User: How can a small protein grip a site that mixes greasy side chains, charged ones and the backbone of a strand? The target is an FBD domain-containing protein from Fabaceae, and the binder has 74 residues.

Target: MENLGFKVYNLLAQIREVERLKLLFYKVLMHVSDIFSHLPAFGRLASLQLNEVTGEALLNILHNSPFLNTLVLKNGVSELNKDVLTSASVPQCFQSSLRVFQFKEFNVHEHELLLLKFVMANAKVLEKMTIHTAFWLRYSDTDMEKVKEQILSFPKCSDFVMIQLSNVNSC

Starting binder: MLREITEAEYDALINDPSAQLLMSAEDGGRVLVYVVERDGEQHLIVRKKDGTFWVLGDISSPDFDPSEISKLFN

This is the structural model for those sequences.
């Protein structure tokens, strides 16, 4: 029983000393499996860029990246439920090292808001959070000022974080 | 099966219409991994940090040995 997701896992296991990692195509990693629960520790990983990821896969990678400084989600997060976040321990990088977080292709979905809330509540040293809206929100009646107020009302454990919400693609 | 290739062969493979960049990593050198698909076969096209180029596949085969991936990075 082999698939591309398992082969990507084996690749990740071989590059544990990586400092900067971009995973640009891993739709195959959308399968719900235990593969990510067995990731090696990325003891040197400082910068992580993901094109597409589930909430569970993201949390597993974060738990294995204790010194991560910069996280970029180029295509948001595809799914995440409250039970996953409720049962998750806070990644070590949130306590000590995560300073920059970018969330691109934001669609104002509940699972996306849950992730933003989790990051804001737990990333103690976060300096910058940038949220870029999905292109098609320009054609919707969504009240983005109300969405911005909602996000800014989330509990923040970092008093010095700059939070930017942009209605333009990938600015 | 793991096979070293020339830079010209690498360039041709990564410019195949099916080629997709799967991973880019930096750890004192640059590692790039593409996947190329032809006729139901999947091959990994790899640039290692030492500047050498490799092909691994067919990785979709039921007989594929995942330890071949470990050989790339030993």
């Amino acid at each position: 029983m082999e698939n591309l997701g398992f082969k990507v896992y084996n690749l990740l296991a071989q590059i544990r000393e990586v400092e900067r990692l971009k995973l640009l195509f891993y739709k195959v990693l959308m399968h719900v499996s235990d593969i990510f629960s067995h990731l090696p520790a990325f003891g040197r990983l400082a910068s992580l860029q993901l094109n597409e990821v589930t909430g569970e896969a993201l949390l597993n990678i974060l738990h294995n990246s204790p010194f991560l400084n910069t996280l970029v989600l180029k295509n948001g997060v595809s799914e995440l439920n409250k039970d996953v976040l409720t049962s998750a321990s806070v990644p070590q990088c949130f306590q000590s090292s995560l300073r920059v977080f970018q969330f691109k292709e934001f669609n104002v979905h509940e699972h996306e808001l849950l992730l933003l809330k989790f990051v804001m509540a737990n990333a103690k040293v976060l300096e910058k959070m940038t949220i870029h809206t999905a292109f098609w929100l320009r054609y919707s009646d969504t009240d983005m000022e109300k969405v911005k107020e909602q996000i800014l009302s989330f509990p923040k454990c970092s008093d010095f974080v700059m939070i930017q919400l942009s209605n333009v693609n990938s600015c | 099966m793991l096979r070293e290739i020339t830079e010209a062969e690498y360039d041709a493979l990564i410019n195949d219409p099916s080629a997709q960049l799967l991973m880019s990593a930096e750890d004192g050198g640059r590692v790039l991994v593409y996947v190329v698909e032809r006729d139901g076969e999947q091959h990994l096209i790899v640039r290692k940090k030492d500047g050498t180029f490799w092909v691994l596949g067919d990785i979709s085969s039921p007989d594929f040995d995942p330890s071949e991936i470990s050989k790339l990075f030993n």

Expert: It must cover nonpolar surface while giving polar groups partners. Here the binder's second strand pairs with the target's strand around Lys22, while its second helix lies against target Asn10, Leu11 and Gln14. All structures and binding effects discussed are computed, and none is measured.

User: What do Ser24Glu, Ile69Leu and Lys71Arg do together? Binder Ser24 pairs backbones with target Lys22 and rests against it, Ile69 touches target Lys7, Asn10 and Leu11, and Lys71 has no steady contact.

Expert: The predicted effect is positive, and this mutant becomes the current lead. Glu24 adds a salt bridge to target Lys22, Leu69 touches only target Asn10, and Arg71 stays free. The charge pair may explain it, though no swap is isolated.

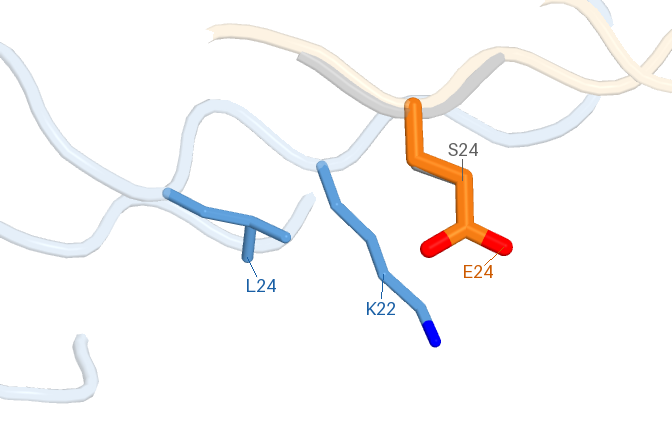
Ser24Glu beside target Lys22 and Leu24, with the old side chain gray, the new one orange and target residues blue. Here and below, any dashes link polar atoms that lie close in one sampled model; only those that persist from model to model count as bonds in the text.

User: What about Leu21Glu? That strand residue leans on target Leu24.

Expert: Predicted binding is about unchanged, so the lead stays. Glu21 still touches target Leu24, perhaps through the nonpolar stem of its side chain.

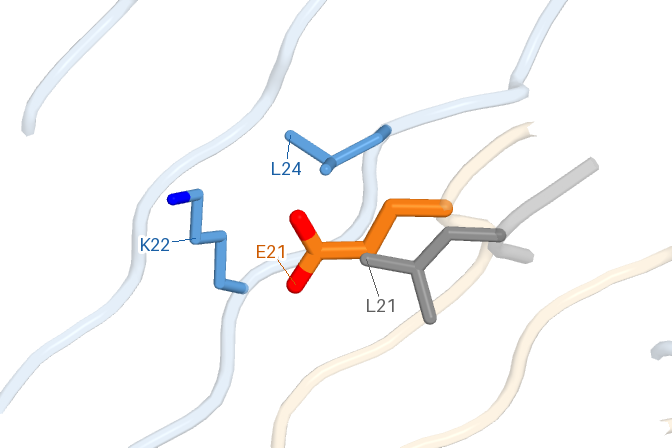
Leu21Glu with target Lys22 and Leu24.

User: And Leu22Trp, Ile59Asp and Phe73Leu? Binder Leu22 pairs backbones with target Leu24 and touches Phe25. Loop residue Ile59 meets target Lys7, and helical Phe73 covers target Leu11, Gln14 and Ile15.

Expert: That is a predicted loss. The binder shifts, with Trp22 reaching target Val8, Leu11, Leu23 and Leu29. Asp59 only grazes target Phe6, and Leu73 has no steady partner. Losing the aromatic cover may hurt, but any of these swaps could contribute.

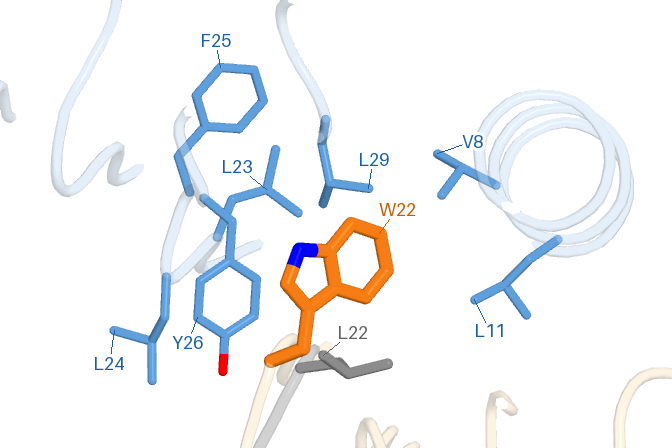
Leu22Trp among target Val8, Leu11, Leu23, Leu24, Phe25 and Leu29.

User: How about Leu22Ile with Tyr34Trp? Binder Leu22 sits by target Leu24 and Phe25, while Tyr34, on the third strand, has no steady contact.

Expert: This is a better predicted binder, and both swaps enter the current lead. Ile22 keeps the backbone bond and touches target Tyr26, while Trp34 makes no lasting contact. Binder Gln20 leaves target Phe25, and binder Ser70 loses its hydrogen bond to target Gln14, so contacts hardly explain the result. Isoleucine, branched near the backbone, may steady the strand, though Trp34 could also matter.

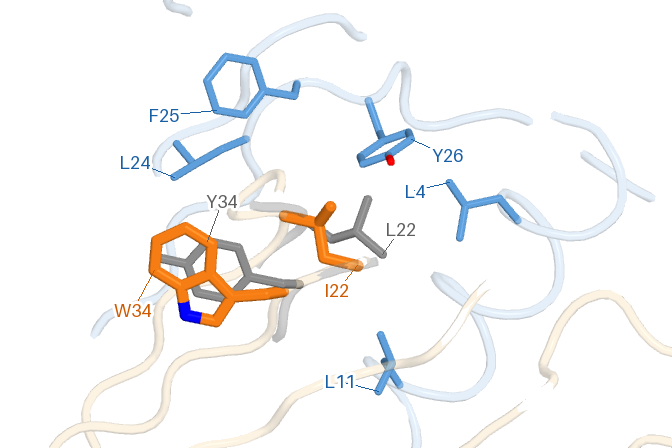
Leu22Ile and Tyr34Trp with target Leu11, Leu24, Phe25 and Tyr26.

User: What follows from Ile22Met, Glu24Asp and Leu69Thr? In this lead, Ile22 meets target Leu24 and Tyr26, Glu24 pairs backbones with target Lys22, and Leu69 touches target Asn10 and Leu11.

Expert: The calculation disfavors them. The backbone bonds survive, Met22 touches target Val8 and Phe25, Asp24 rests on target Lys22, and Thr69 keeps only target Leu11. Methionine and aspartate generally suit strands less well, and threonine offers less nonpolar surface, so the cause may be shared.

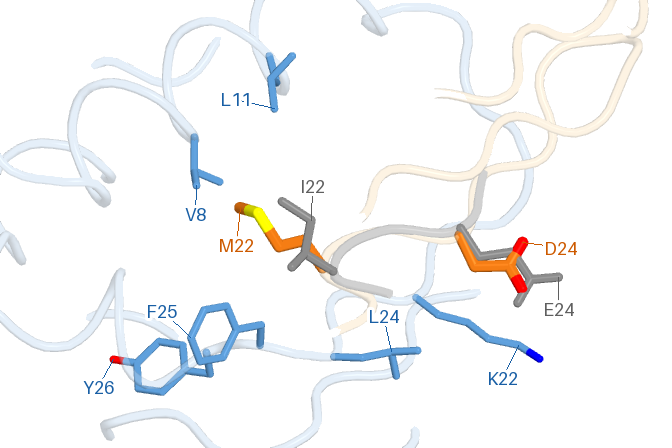
Ile22Met and Glu24Asp near target Val8, Lys22, Leu24 and Phe25.

User: Take Leu21Arg, Ala25Ile and Glu26Arg. Binder Leu21 touches target Leu24, and Ala25 grazes target Val18, Arg20 and Leu21. Glu26 bonds to the backbone of target Glu19 and Arg20, and forms a salt bridge with that arginine.

Expert: The predicted loss is large, and the binder can no longer be placed reliably. Plausibly Arg26 repels target Arg20 or Ile25 crowds the strand pairing, but the swaps cannot be separated.

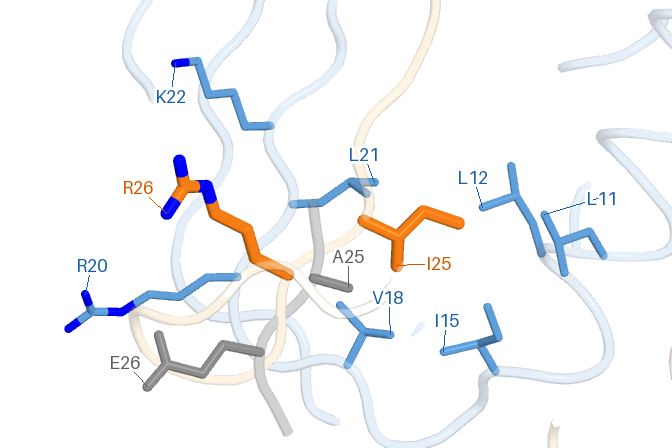
Glu26Arg and Ala25Ile with target Ile15, Val18, Arg20 and Leu21.

User: What does Ser70Thr do alone? This helical serine now only brushes target Gln14.

Expert: It gives a predicted gain and joins the current lead. Thr70 hydrogen-bonds to target Gln14, and binder Ile22 picks up target Phe25. The added methyl group may hold the hydroxyl in a useful orientation.

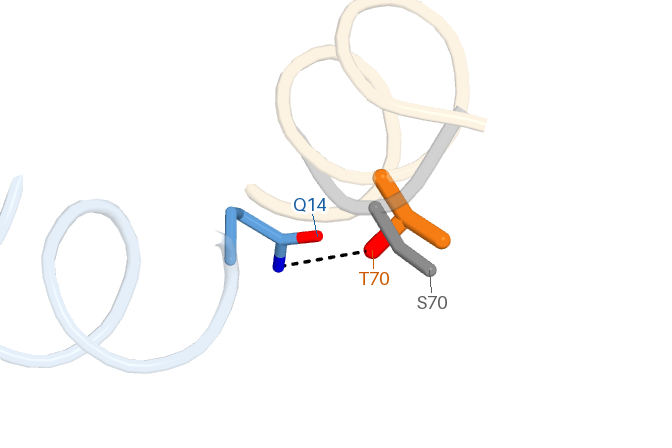
Ser70Thr beside target Gln14.

User: And Ala25Leu, where the strand's alanine lightly contacts target Val18, Arg20 and Leu21?

Expert: The predicted effect is strongly negative. Leu25 presses against target Ile15, Val18 and Leu21, but binder Met23 loses target Ile15. The larger side chain probably displaces its neighbor from space that was already well used.

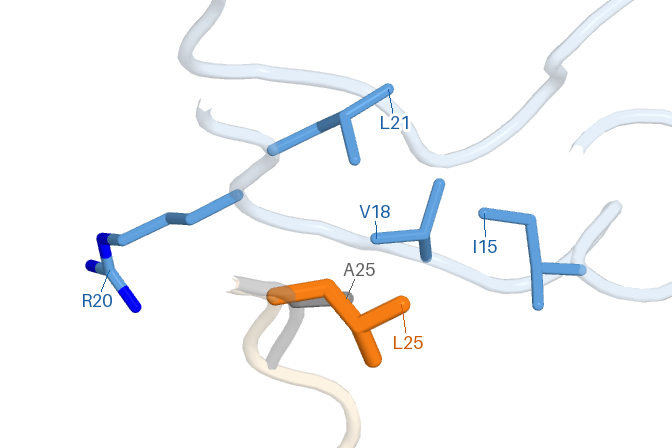
Ala25Leu with target Ile15, Val18, Arg20 and Leu21.

User: Suppose Leu21Glu, Ile22Leu and Pro66Leu come together. Binder Leu21 and Ile22 meet target Leu24, Ile22 also touches target Phe25, and helical Pro66 rests on target Asn10.

Expert: The result is a much poorer predicted binder. Positions 21 and 22 keep their partners, while Leu66 moves to target Phe6 and Lys7. The contacts offer little explanation, though losing both isoleucine and proline could loosen the binder's backbone.

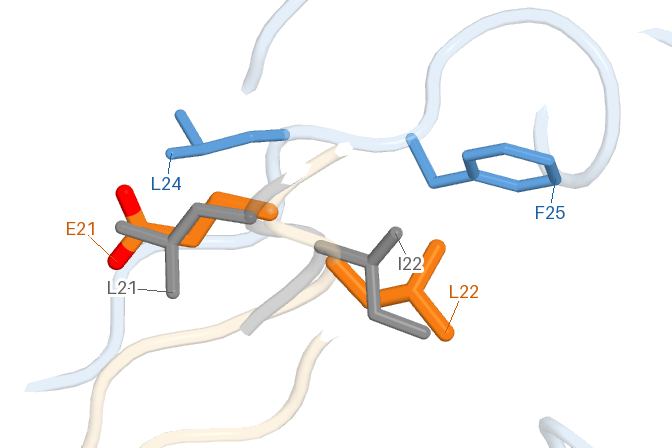
Ile22Leu and Leu21Glu with target Leu24 and Phe25.

User: What about just Leu21Glu and Ile22Leu, at those same contacts with target Leu24 and Phe25?

Expert: The pair is strongly disfavored by the calculation. The binder shifts, and Leu22 loses target Phe25, although both residues still meet target Leu24. Since Leu21Glu alone is neutral in an earlier lead, Ile22Leu is the likelier cause.

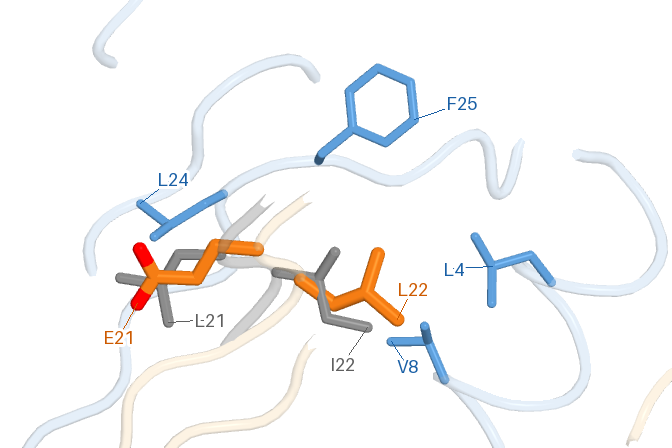
Ile22Leu and Leu21Glu near target Val8, Leu24 and Phe25.

User: How does Val31Glu fare? That valine is on the third strand, without a steady target contact.

Expert: It brings a predicted loss. Glu31 makes no stable contact either, but binder Thr70 loses its bond to target Gln14, and binder Leu44 gains target Leu11. The effect seems indirect, perhaps because the charge disturbs the binder's own packing.

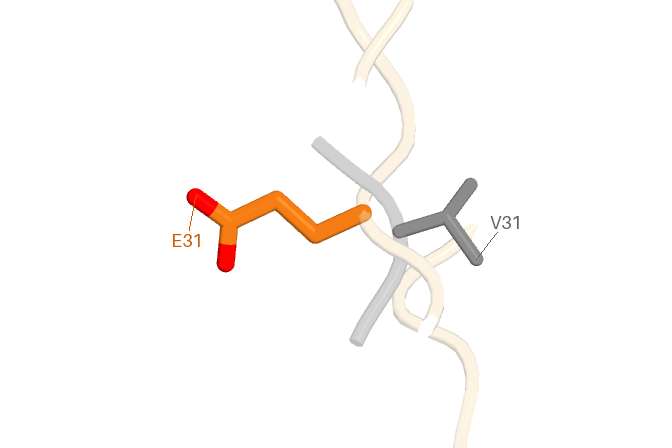
Val31Glu, with no target residue close enough to be drawn.

User: And Met23Tyr? The strand's methionine nestles among target Leu11, Ile15, Leu21 and Leu23.

Expert: A large predicted loss follows, with no dependable arrangement of the complex. This nonpolar pocket probably accommodates a flexible chain more easily than a rigid ring with a hydroxyl.

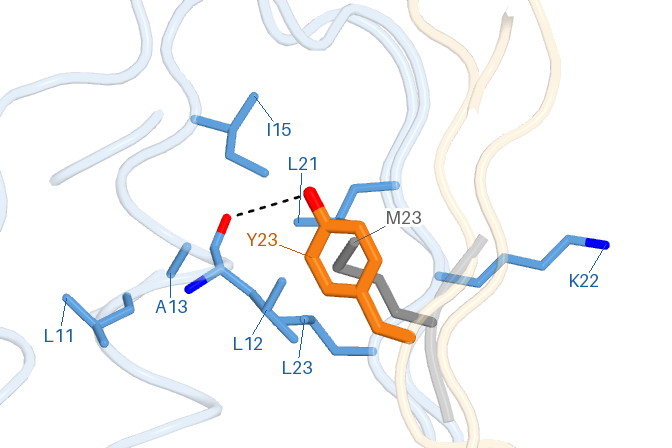
Met23Tyr with target Leu11, Ile15, Leu21 and Leu23.

User: Consider Glu26Trp, Asp27Lys and Phe73Glu. Binder Glu26 has its salt bridge to target Arg20, loop residue Asp27 touches target Val18, and Phe73 covers target Leu11 and Gln14.

Expert: The calculation heavily disfavors this mutant. The binder moves, and Trp26 keeps the backbone bonds and lies on target Arg20 and Lys22 without a salt bridge. Lys27 and Glu73 only skim the target. Losing both a charge pair and aromatic cover is a likely reason, with each share unknown.

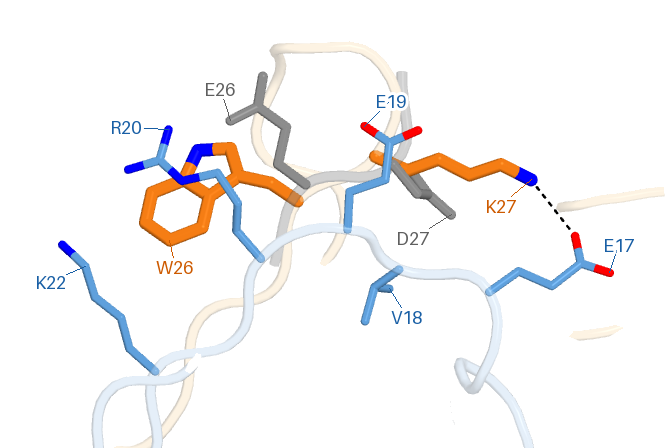
Glu26Trp and Asp27Lys near target Glu17, Val18, Glu19, Arg20 and Lys22.

User: What of Thr70Leu, at the hydrogen bond to target Gln14?

Expert: It is a far poorer predicted binder. Leu70 touches target Gln14 but cannot hydrogen-bond through its side chain, suggesting that this amide needs a polar partner.

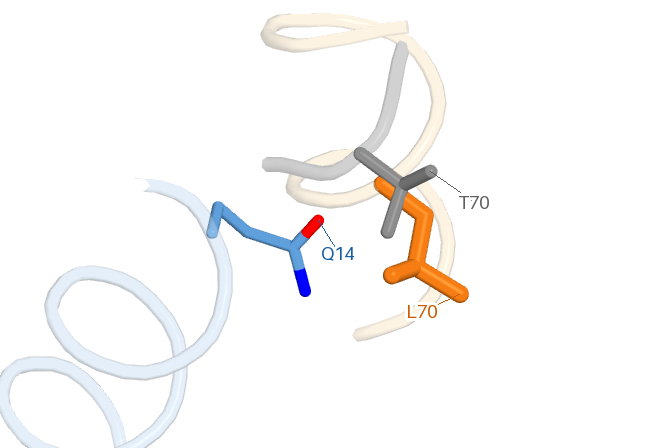
Thr70Leu beside target Gln14.

User: How do Leu21Glu, Pro66Leu and Glu68Leu combine? Binder Leu21 touches target Leu24, Pro66 touches target Asn10, and helical Glu68 has no steady partner.

Expert: Their predicted effect is negative. Glu21 keeps its contact, Leu66 meets target Lys7, and Leu68 stays free. Binder Asp27 gains a salt bridge to target Arg44 but approaches the like charge of target Glu19. Binder Leu69 leaves target Asn10 and Leu11, so the helix may be less well seated.

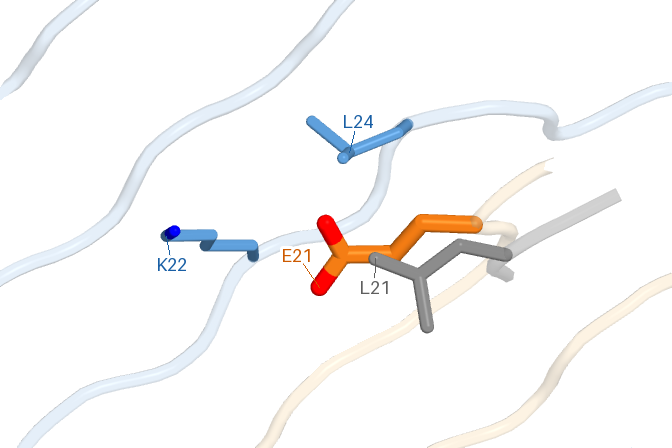
Leu21Glu near target Lys22 and Leu24.

User: And Ile22Leu with Pro66Leu? Ile22 meets target Leu24 and Phe25, and Pro66 meets target Asn10.

Expert: The predicted loss is large. Leu22 adds target Val8, and Leu66 touches target Phe6 and Lys7. Meanwhile binder Leu69 loses target Leu11, and Thr70 loses its bond to target Gln14. Every mutant restoring Leu22 is strongly disfavored, which points toward isoleucine there, although that swap never appears alone.

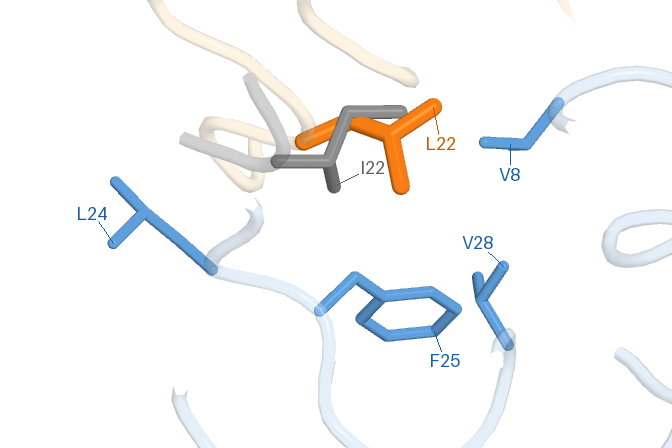
Ile22Leu with target Val8, Leu24, Phe25 and Val28.

User: Which design is best overall?

Expert: The lead carrying Leu22Ile, Ser24Glu, Tyr34Trp, Ile69Leu, Ser70Thr and Lys71Arg. It is a far better predicted binder than the start, with a confidently modelled interface.

Final binder: MLREITEAEYDALINDPSAQLIMEAEDGGRVLVWVVERDGEQHLIVRKKDGTFWVLGDISSPDFDPSELTRLFN

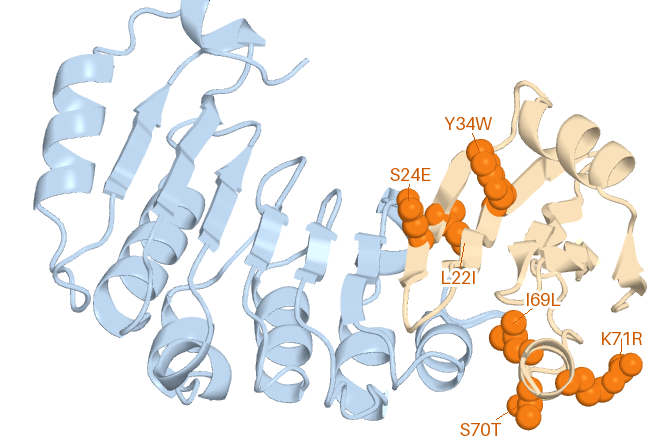
The final complex, with the target pale blue, the binder pale orange and side chains that differ from the start as orange spheres.

User: So what does this target want from a binder?

Expert: The predictions favor a strand paired through binder positions 22, 24 and 26, with isoleucine at 22 and glutamates at 24 and 26 facing target Lys22 and Arg20. On the helix, they favor keeping Pro66, Leu69 and Phe73 against the surface around target Asn10 and Leu11. These preferences come from combined swaps.

Single swaps give firmer evidence for flexible, nonpolar Met23 in the pocket, small Ala25 beside it, and Thr70 offering a hydroxyl to target Gln14. The predictions argue against a bulky polar ring at 23, extra bulk at 25, a purely nonpolar residue at 70, and an acid in place of Val31, even though that position has no steady target contact.